Scientist: The starting design is a nanobody against bacterial thioredoxin, with both chains numbered sequentially.

Target: MGAVAELTGASFEQDVLKSEVPVLVDFWAPWCGPCRHIAPVVEELALENGESVKVAKVNIDDHPGIAESYGISSIPTLMVFKAGDVVERLVGVQPKQRMQEVLDAAKG

Starting nanobody: QVQLVESGGGLVRTGGSLRLSCAASGSIDSSAIMKWYRQAPGLQREWIATIRSKRLIFYASSVEGRFTGSRENEETVYLYLNNLEPEDTAVYYCEVYEKKTEDSYWGQGTQVTVSS

Here is the predicted structure of the unmutated complex.
Amino acid sequence: MGAVAELTGASFEQDVLKSEVPVLVDFWAPWCGPCRHIAPVVEELALENGESVKVAKVNIDDHPGIAESYGISSIPTLMVFKAGDVVERLVGVQPKQRMQEVLDAAKG
Amino acid sequence: QVQLVESGGGLVRTGGSLRLSCAASGSIDSSAIMKWYRQAPGLQREWIATIRSKRLIFYASSVEGRFTGSRENEETVYLYLNNLEPEDTAVYYCEVYEKKTEDSYWGQGTQVTVSS
């Protein structure tokens, strides 16, 4: 398994909503080219931030209900959760520096 | 055995709009997922939208806000293309994906040309 956990409906509550650290969630799908292009960057963030955050992903093709619950209508989209709340939403391809900035703010 | 016909393409000016349609015929599962792709000359096919139902539609982030999908019924979907730019010039394809069989069916495409 990579550093980025694949979420399901069963694991989303425990691993994201009940997390004691901020969680970066990557909403993606296999048929989304830009989603695949940012995946290595998201993996780098997971490795570089260690246990101070969690990094996970939701395949919206397999779990459209999770995406619908959070108003995700386009991908790639990244969301940052802190204490069960969405504190940041990044729509589209984003620079690594921007992703790191929002994670740093959430650690805060 | 599924046949797809895309239509609605044409020549428009920058800023213009078109409605593409995709009609499936033959035996398709009522839960089949319909998707839109496009391919500009010399480039790889690019995913644009996935229309799972009348209410559940996902877009590539690059086209959200400009393109809107809709589903009329199990066999017919539309793609409304607004605020078109020359970069949107491509052949637009419809795919029907049947999850039960893991079969994909493709249409022949409809050309969209956006002039400056």
């Amino acid at each position: 398994m990579g550093a980025v956990a694949e979420l399901t409906g069963a694991s989303f509550e425990q691993d994201v909503l009940k997390s004691e650290v901020p969680v970066l969630v990557d909403f993606w799908a296999p048929w989304c080219g830009p989603c695949r292009h940012i995946a290595p960057v998201v993996e780098e963030l997971a490795l570089e931030n260690g246990e101070s955050v969690k990094v996970a992903k939701v395949n919206i093709d397999d779990h459209p209900g999770i995406a619908e619950s959070y108003g995700i209508s386009s991908i790639p989209t990244l969301m940052v959760f802190k204490a069960g709340d969405v504190v940041e939403r990044l729509v589209g391809v984003q620079p690594k520096q921007r992703m790191q900035e929002v994670l740093d703010a959430a650690k805060g | 055995q599924v046949q797809l016909v895309e239509s609605g393409g044409g020549l428009v000016r920058t800023g213009g709009s078109l409605r593409l349609s995709c009609a499936a015929s033959g035996s398709i599962d009522s839960s089949a997922i319909m998707k839109w792709y496009r391919q500009a000359p010399g480039l790889q096919r690019e995913w644009i939208a996935t229309i799972r139902s009348k209410r559940l539609i996902f877009y590539a982030s690059s086209v959200e806000g400009r393109f809107t999908g809709s589903r009329e019924n199990e066999e017919t979907v539309y793609l409304y293309l607004n605020n078109l730019e020359p970069e949107d010039t491509a052949v637009y394809y419809c795919e029907v994906y049947e999850k039960k069989t893991e079969d994909s069916y493709w249409g022949q495409g409809t050309q969209v040309t956006v002039s400056s």

How does it sit?

Colleague: Mostly on CDR2 and the neighboring framework. The binder's Lys35, Trp47 and Thr50 gather around target Trp31, with Trp47 also touching target Cys32 and Ile75. Binder Arg52 forms a salt bridge with target Asp61, while Leu56 and Phe58 cover the target helix around Pro64. The binder's Tyr59, Ser61 and Glu64 hydrogen-bond along the target loop from Ser73 to Pro76. All structures and binding changes here are computed from modelled interfaces, not measured.

Scientist: The first round tries p.Leu56Asn/p.Ile57Val/p.Phe58Tyr/p.Tyr59Phe in CDR2. What happens?

Colleague: Predicted binding is far weaker. No reliable pose emerges, so the new contacts are unknown. Leu56 and Phe58 both rest against target Pro64, and making them more polar may spoil that fit, but the replacements cannot be separated. The start remains the working design.

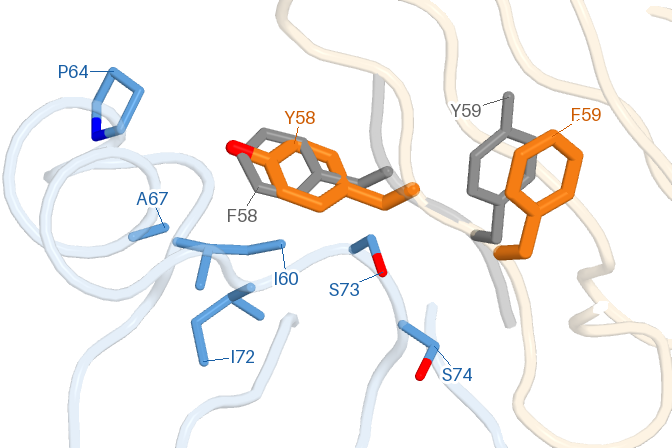
Close-up of p.Phe58Tyr/p.Tyr59Phe near target Ile60, Pro64 and Ser73, with old side chains gray, new ones orange and target residues blue. Dashes in these pictures mark polar contacts in a single prediction; the text follows the consensus of the predictions, so the two can differ.

Scientist: And p.Leu56Phe/p.Tyr59Glu?

Colleague: That is a large predicted loss, again without a dependable pose. A ring may crowd Leu56's place against target Pro64 and Glu68. Tyr59 binds target Ser73 and Ile75 through its backbone, which glutamate could also supply, so the cause is unclear.

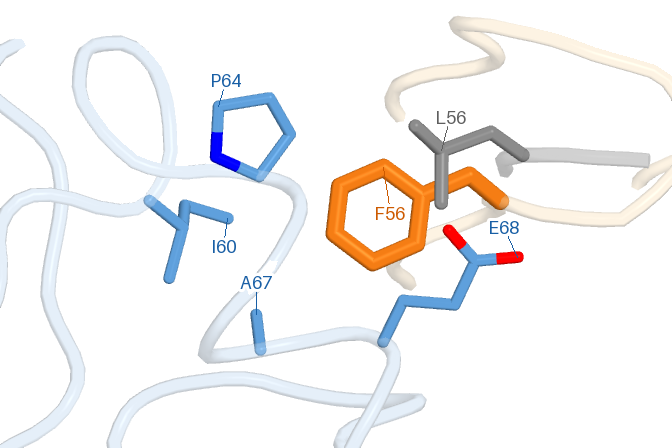
Position 56 with p.Leu56Phe, beside target Pro64, Ala67 and Glu68.

Scientist: What about p.Arg52Phe/p.Ser53Pro/p.Phe58Ile/p.Lys99Arg?

Colleague: The calculation favors it, and it becomes the working design. Phe52 gives up arginine's salt bridge and lies against target Ile60, Asp61 and Pro64. In CDR3, Arg99 takes over both that bridge and the hydrogen bond to Asp61's backbone. Ile58 leaves the target helix and adds contact with target Ser74 and Ile75, while Pro53 makes no lasting contact. The division of labor looks sensible, though no single replacement can claim the gain.

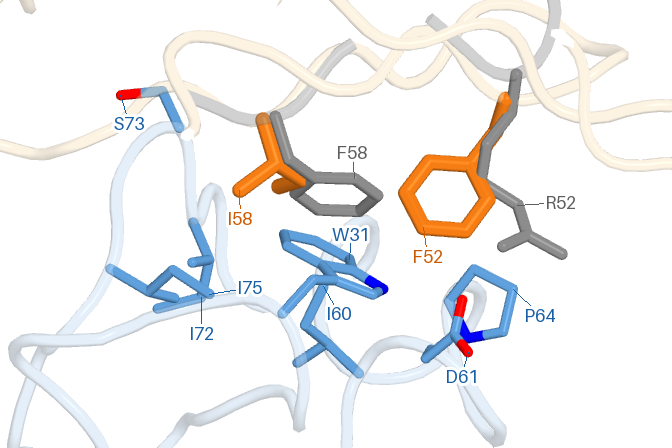
The p.Phe58Ile/p.Arg52Phe replacements among target Ile60, Asp61, Pro64 and Ile75.

Scientist: Suppose those neighbors revert, with p.Phe52Arg/p.Pro53Ser?

Colleague: The calculation strongly disfavors that. The ring against target Ile60 and Pro64 is gone, and the model cannot place the binder confidently. Proline may also help shape CDR2. The pair matters in this background, but their shares are unknown.

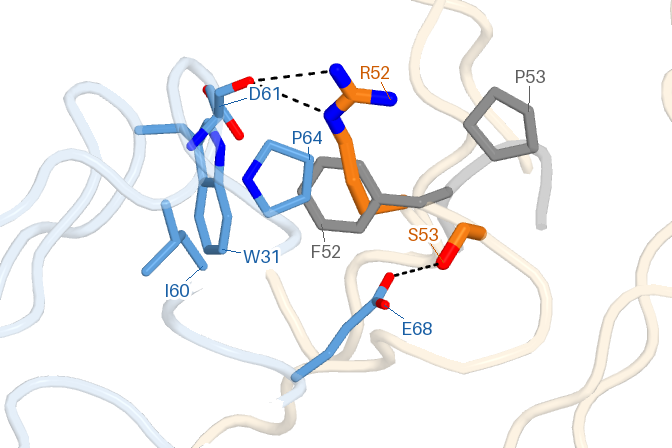
A view of p.Phe52Arg/p.Pro53Ser with target Ile60, Asp61 and Pro64.

Scientist: How does p.Ile58Tyr fare alone?

Colleague: It is expected to be a much weaker binder. Tyrosine hydrogen-bonds to the backbone of target Pro64 and Glu68, but abandons isoleucine's contacts with target Ile72, Ser74 and Ile75. Binder Phe52 also loses target Ile60, and Arg99 loses its salt bridge. The longer side chain seems to reach the helix at the expense of the surrounding fit.

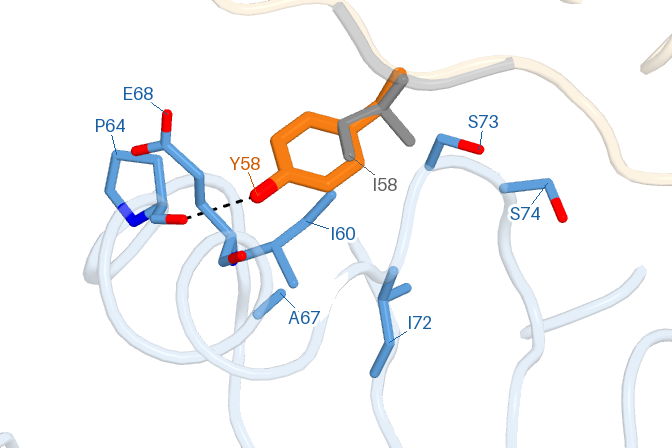
Position 58 with p.Ile58Tyr, amid target Ile60, Pro64, Glu68 and Ser73.

Scientist: And p.Thr50Arg?

Colleague: A large predicted loss, with no trustworthy pose. Thr50 sits against target Trp31, close to the binder's own Lys35. A long, positively charged side chain is probably hard to accommodate there.

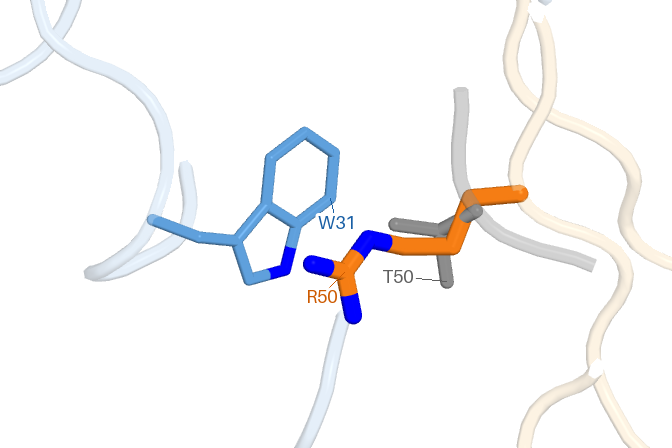
The p.Thr50Arg replacement next to target Trp31.

Scientist: What comes of p.Asp29Ser/p.Phe52Arg/p.Ile58Phe/p.Glu102Lys?

Colleague: Predicted binding is weaker. Arg52 reclaims the salt bridge with target Asp61, but Arg99 loses it, so the arginines appear to compete. Phe58 returns to target Pro64 and Ala67 and lets go of Ser74 and Ile75. Binder positions 29 and 102 have no steady contact before or after.

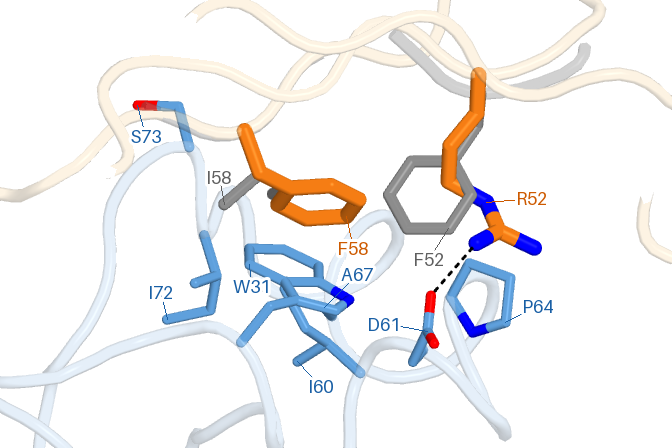
Close-up of p.Ile58Phe/p.Phe52Arg with target Ile60, Asp61, Pro64 and Ala67.

Scientist: Take p.Leu56Asn/p.Ile57Glu/p.Tyr59His/p.Arg99Lys.

Colleague: It is disfavored by the calculation. Asn56 loses target Pro64 and only grazes Glu68, while position 57 stays marginal. Lys99 pairs with target Asp62 instead of Asp61. His59 keeps the backbone bonds and adds contact with target Ser73 and Ser74, but binder Glu64 loses much of its hold on those serines. The additions apparently do not repay the losses.

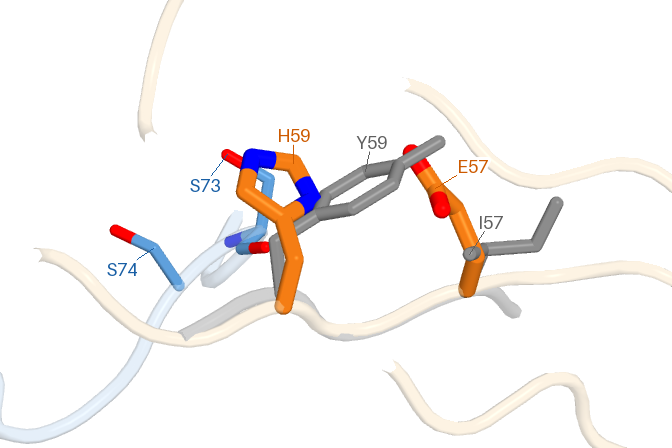
The p.Tyr59His/p.Ile57Glu replacements alongside target Ser73 and Ser74.

Scientist: What does p.Lys35Phe do in CDR1?

Colleague: Predicted binding becomes far weaker, and the pose is uncertain. Lysine's flexible carbon chain can lie along target Trp31. A rigid ring may not fit the same space, however attractive aromatic pairing sounds.

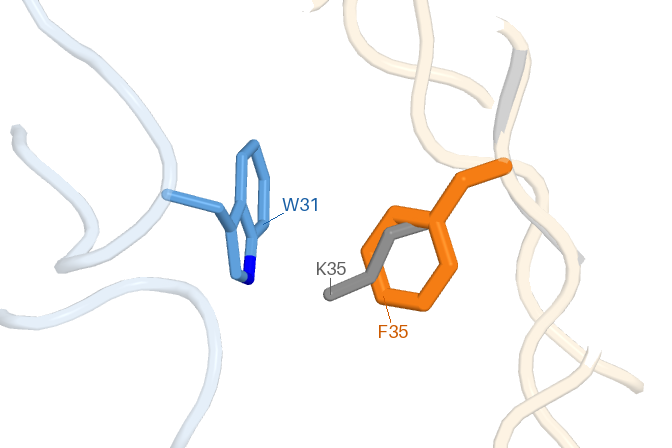
The p.Lys35Phe variant overlaid on the earlier design's pose, near target Trp31.

Scientist: And adding a hydroxyl, with p.Phe52Tyr?

Colleague: That gives a predicted loss. Tyrosine hydrogen-bonds to target Asp61, but the ring's close fit against target Ile60, Asp61 and Pro64 disappears. That fit seems worth more than the new bond.

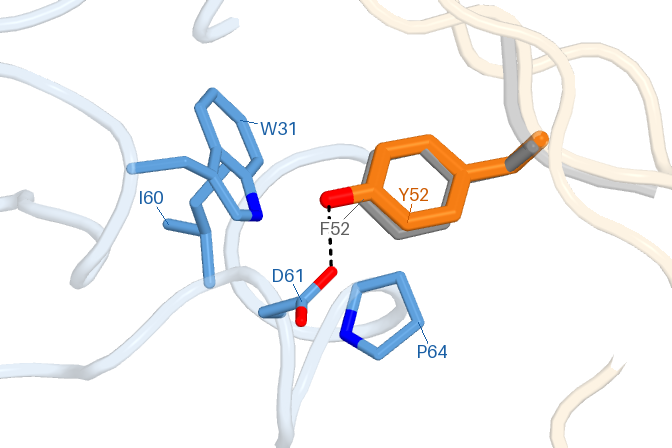
Position 52 with p.Phe52Tyr, facing target Ile60, Asp61 and Pro64.

Scientist: How about p.Thr50Val/p.Phe52His/p.Leu56Tyr/p.Arg99Asn?

Colleague: The calculation disfavors it heavily. Val50 still meets target Trp31, and Tyr56 adds hydrogen bonds to the backbone of target Ala67, Glu68 and Ile72. However, His52 only brushes target Ile60 and Asp61, Asn99 loses its hold altogether, and Ile58 slips off target Ile72 and Ser73. Loosening the region around Asp61 plausibly outweighs the new bonds.

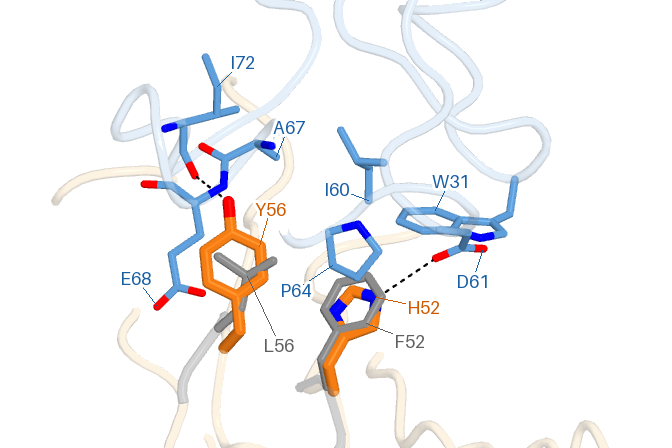
A view of p.Leu56Tyr/p.Phe52His with target Ile60, Asp61, Ala67 and Glu68.

Scientist: What is the outcome for p.Phe52Leu?

Colleague: A much weaker binder is expected. Leucine only skims the target's Ile60, Asp61 and Pro64, which phenylalanine covers. Binder Ile58 picks up target Trp31, while Leu56 loses target Glu68. Being hydrophobic is apparently insufficient at 52 without the ring's breadth.

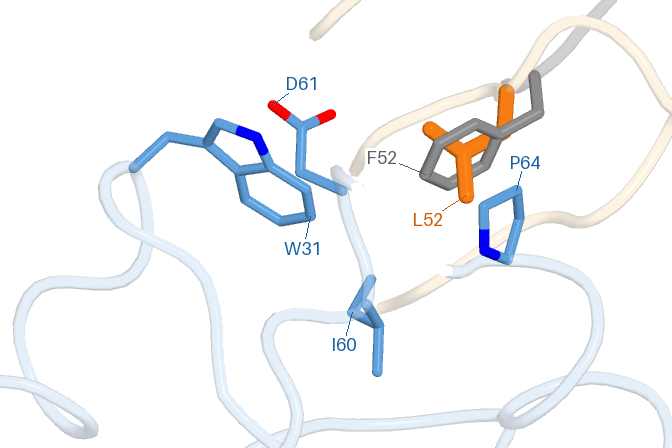
The p.Phe52Leu replacement near target Trp31, Ile60, Asp61 and Pro64.

Scientist: And p.Lys35Trp/p.Ile58Val/p.Tyr59Ser/p.Arg99Asn?

Colleague: Another large predicted loss, with no convincing placement. It puts bulk beside target Trp31, shortens the side chain reaching target Ile60 and Ile75, and removes the charge paired with target Asp61. Any of these could contribute.

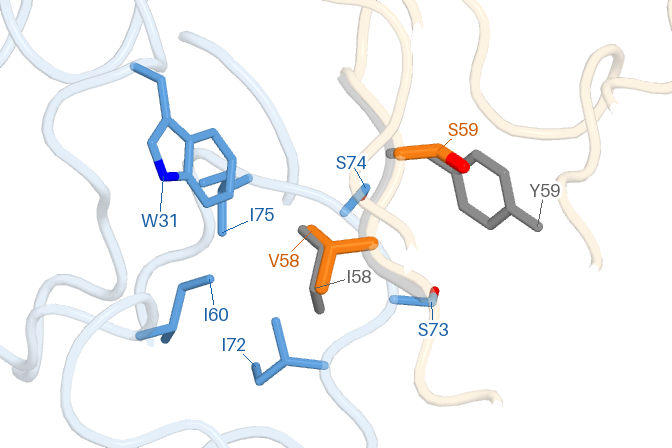
The p.Ile58Val/p.Tyr59Ser replacements overlaid on the earlier design's pose, near target Ile60, Ser73 and Ile75.

Scientist: What of p.Lys35Phe/p.Thr50Leu/p.Phe52Asn/p.Ile58Trp?

Colleague: Predicted binding is far weaker, and there is no reliable pose to interpret. Both side chains changed beside target Trp31 become bulkier, as does position 58, while 52 loses its ring. Phe35 alone already brings a large predicted loss, so this says little about the others.

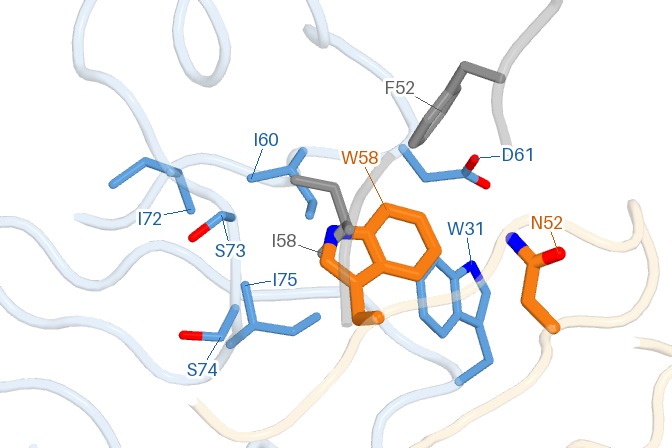
Close-up of p.Ile58Trp/p.Phe52Asn with target Ile60, Asp61 and Ile75.

Scientist: How does p.Thr50Ile/p.Tyr59Phe compare?

Colleague: It is a predicted gain and becomes the working design. Ile50 keeps threonine's branched shape while offering target Trp31 a wholly nonpolar surface, which may help. Phe59 preserves the backbone bonds to target Ser73 and Ile75. Yet Arg99's salt bridge drops out, as do the packing of Ile58 against target Ile72 and of binder Glu64 against target Ser73. The contacts therefore do not fully explain the gain, and neither replacement is isolated.

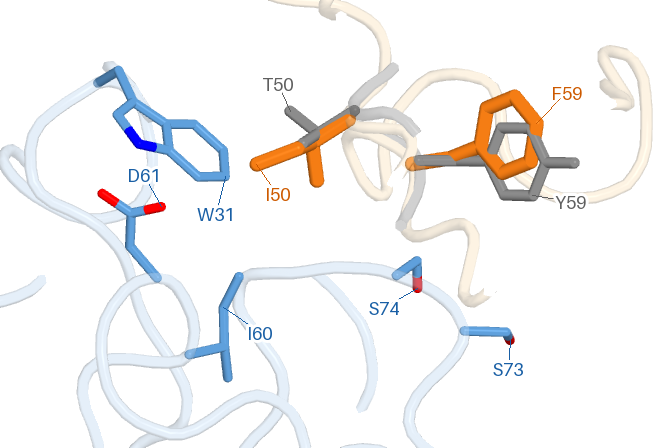
The p.Tyr59Phe/p.Thr50Ile replacements with target Trp31, Ser73 and Ser74.

Scientist: And p.Tyr97Glu in CDR3?

Colleague: This is expected to be a stronger binder, so it carries forward. Neither side chain contacts the target steadily, but Arg99 regains its salt bridge with target Asp61. The effect looks indirect, perhaps through the shape or charge of CDR3.

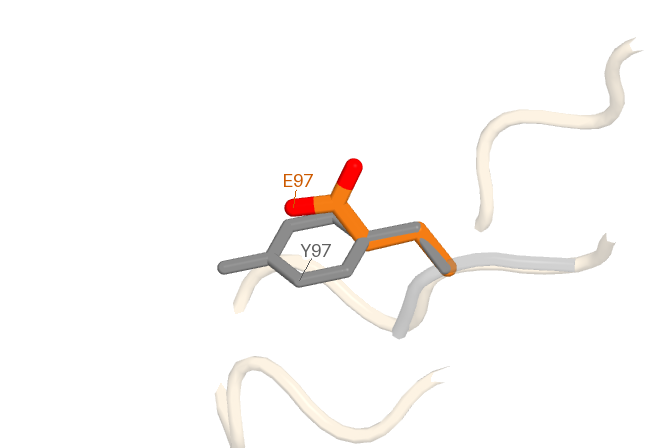
Close-up of p.Tyr97Glu, with no target residue near enough to be drawn.

Scientist: What happens with p.Ile50Trp/p.Phe52Lys/p.Ile58Leu/p.Phe59Leu?

Colleague: It is strongly disfavored by the calculation. Trp50 stays against target Trp31 and hydrogen-bonds to target Asp61. Leu58 adds target Ile72 and Ser73, and Leu59 keeps the backbone bonds. Lys52, though, retains only target Pro64. Losing the ring there is a plausible cause, in line with the single replacements at 52, but the other changes may contribute.

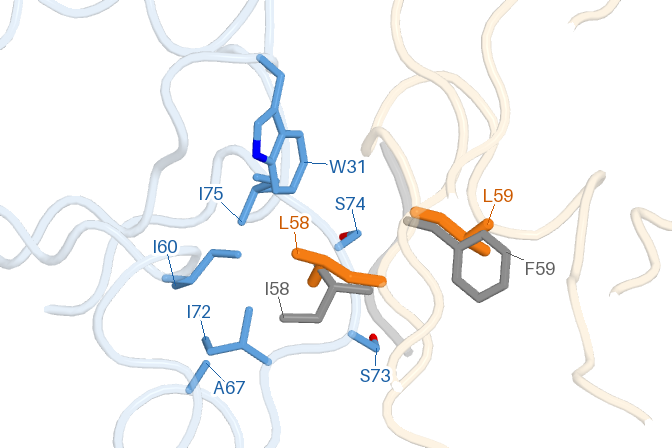
A view of p.Ile58Leu/p.Phe59Leu beside target Ile60, Ile72, Ser73 and Ile75.

Scientist: Which design is best overall?

Colleague: The working design, which carries p.Thr50Ile/p.Arg52Phe/p.Ser53Pro/p.Phe58Ile/p.Tyr59Phe/p.Tyr97Glu/p.Lys99Arg relative to the start. Its predicted binding is far stronger, and its interface is modelled with confidence.

Final nanobody: QVQLVESGGGLVRTGGSLRLSCAASGSIDSSAIMKWYRQAPGLQREWIAIIFPKRLIIFASSVEGRFTGSRENEETVYLYLNNLEPEDTAVYYCEVEERKTEDSYWGQGTQVTVSS

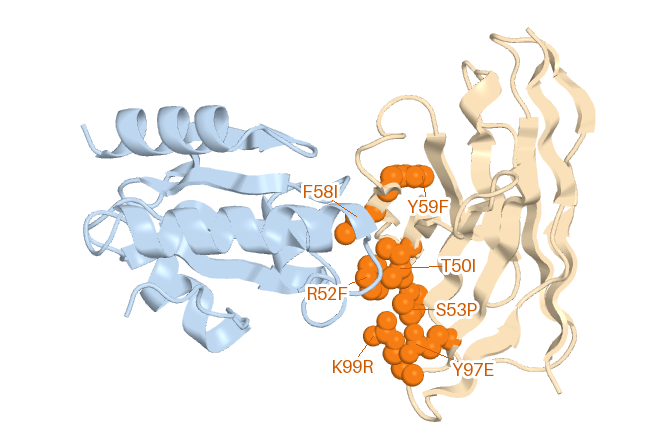
The whole final complex, with the target pale blue, the binder pale orange and side chains that differ from the start as orange spheres.

Scientist: So what does this target want from a binder?

Colleague: The predictions favor close nonpolar fits bordered by polar anchors. Target Trp31 is served by the binder's Lys35, Trp47 and a compact, branched residue at 50. The patch of target Ile60, Asp61 and Pro64 prefers phenylalanine at 52, accompanied here by Pro53. Leu56 covers the target helix, and Ile58 spans target Ile60 and Ile75. Arg99 supplies the charge for target Asp61, apparently helped by the binder's Glu97. The target loop from Ser73 to Pro76 takes hydrogen bonds from the backbone at binder position 59 and from binder Ser61 and Glu64, though neither those two nor Trp47 is varied.

The predictions argue against a ring at 35, arginine at 50, tyrosine at 58 and giving up Phe52, even for leucine or tyrosine. Here, a new hydrogen bond does not appear to pay for the close packing it displaces.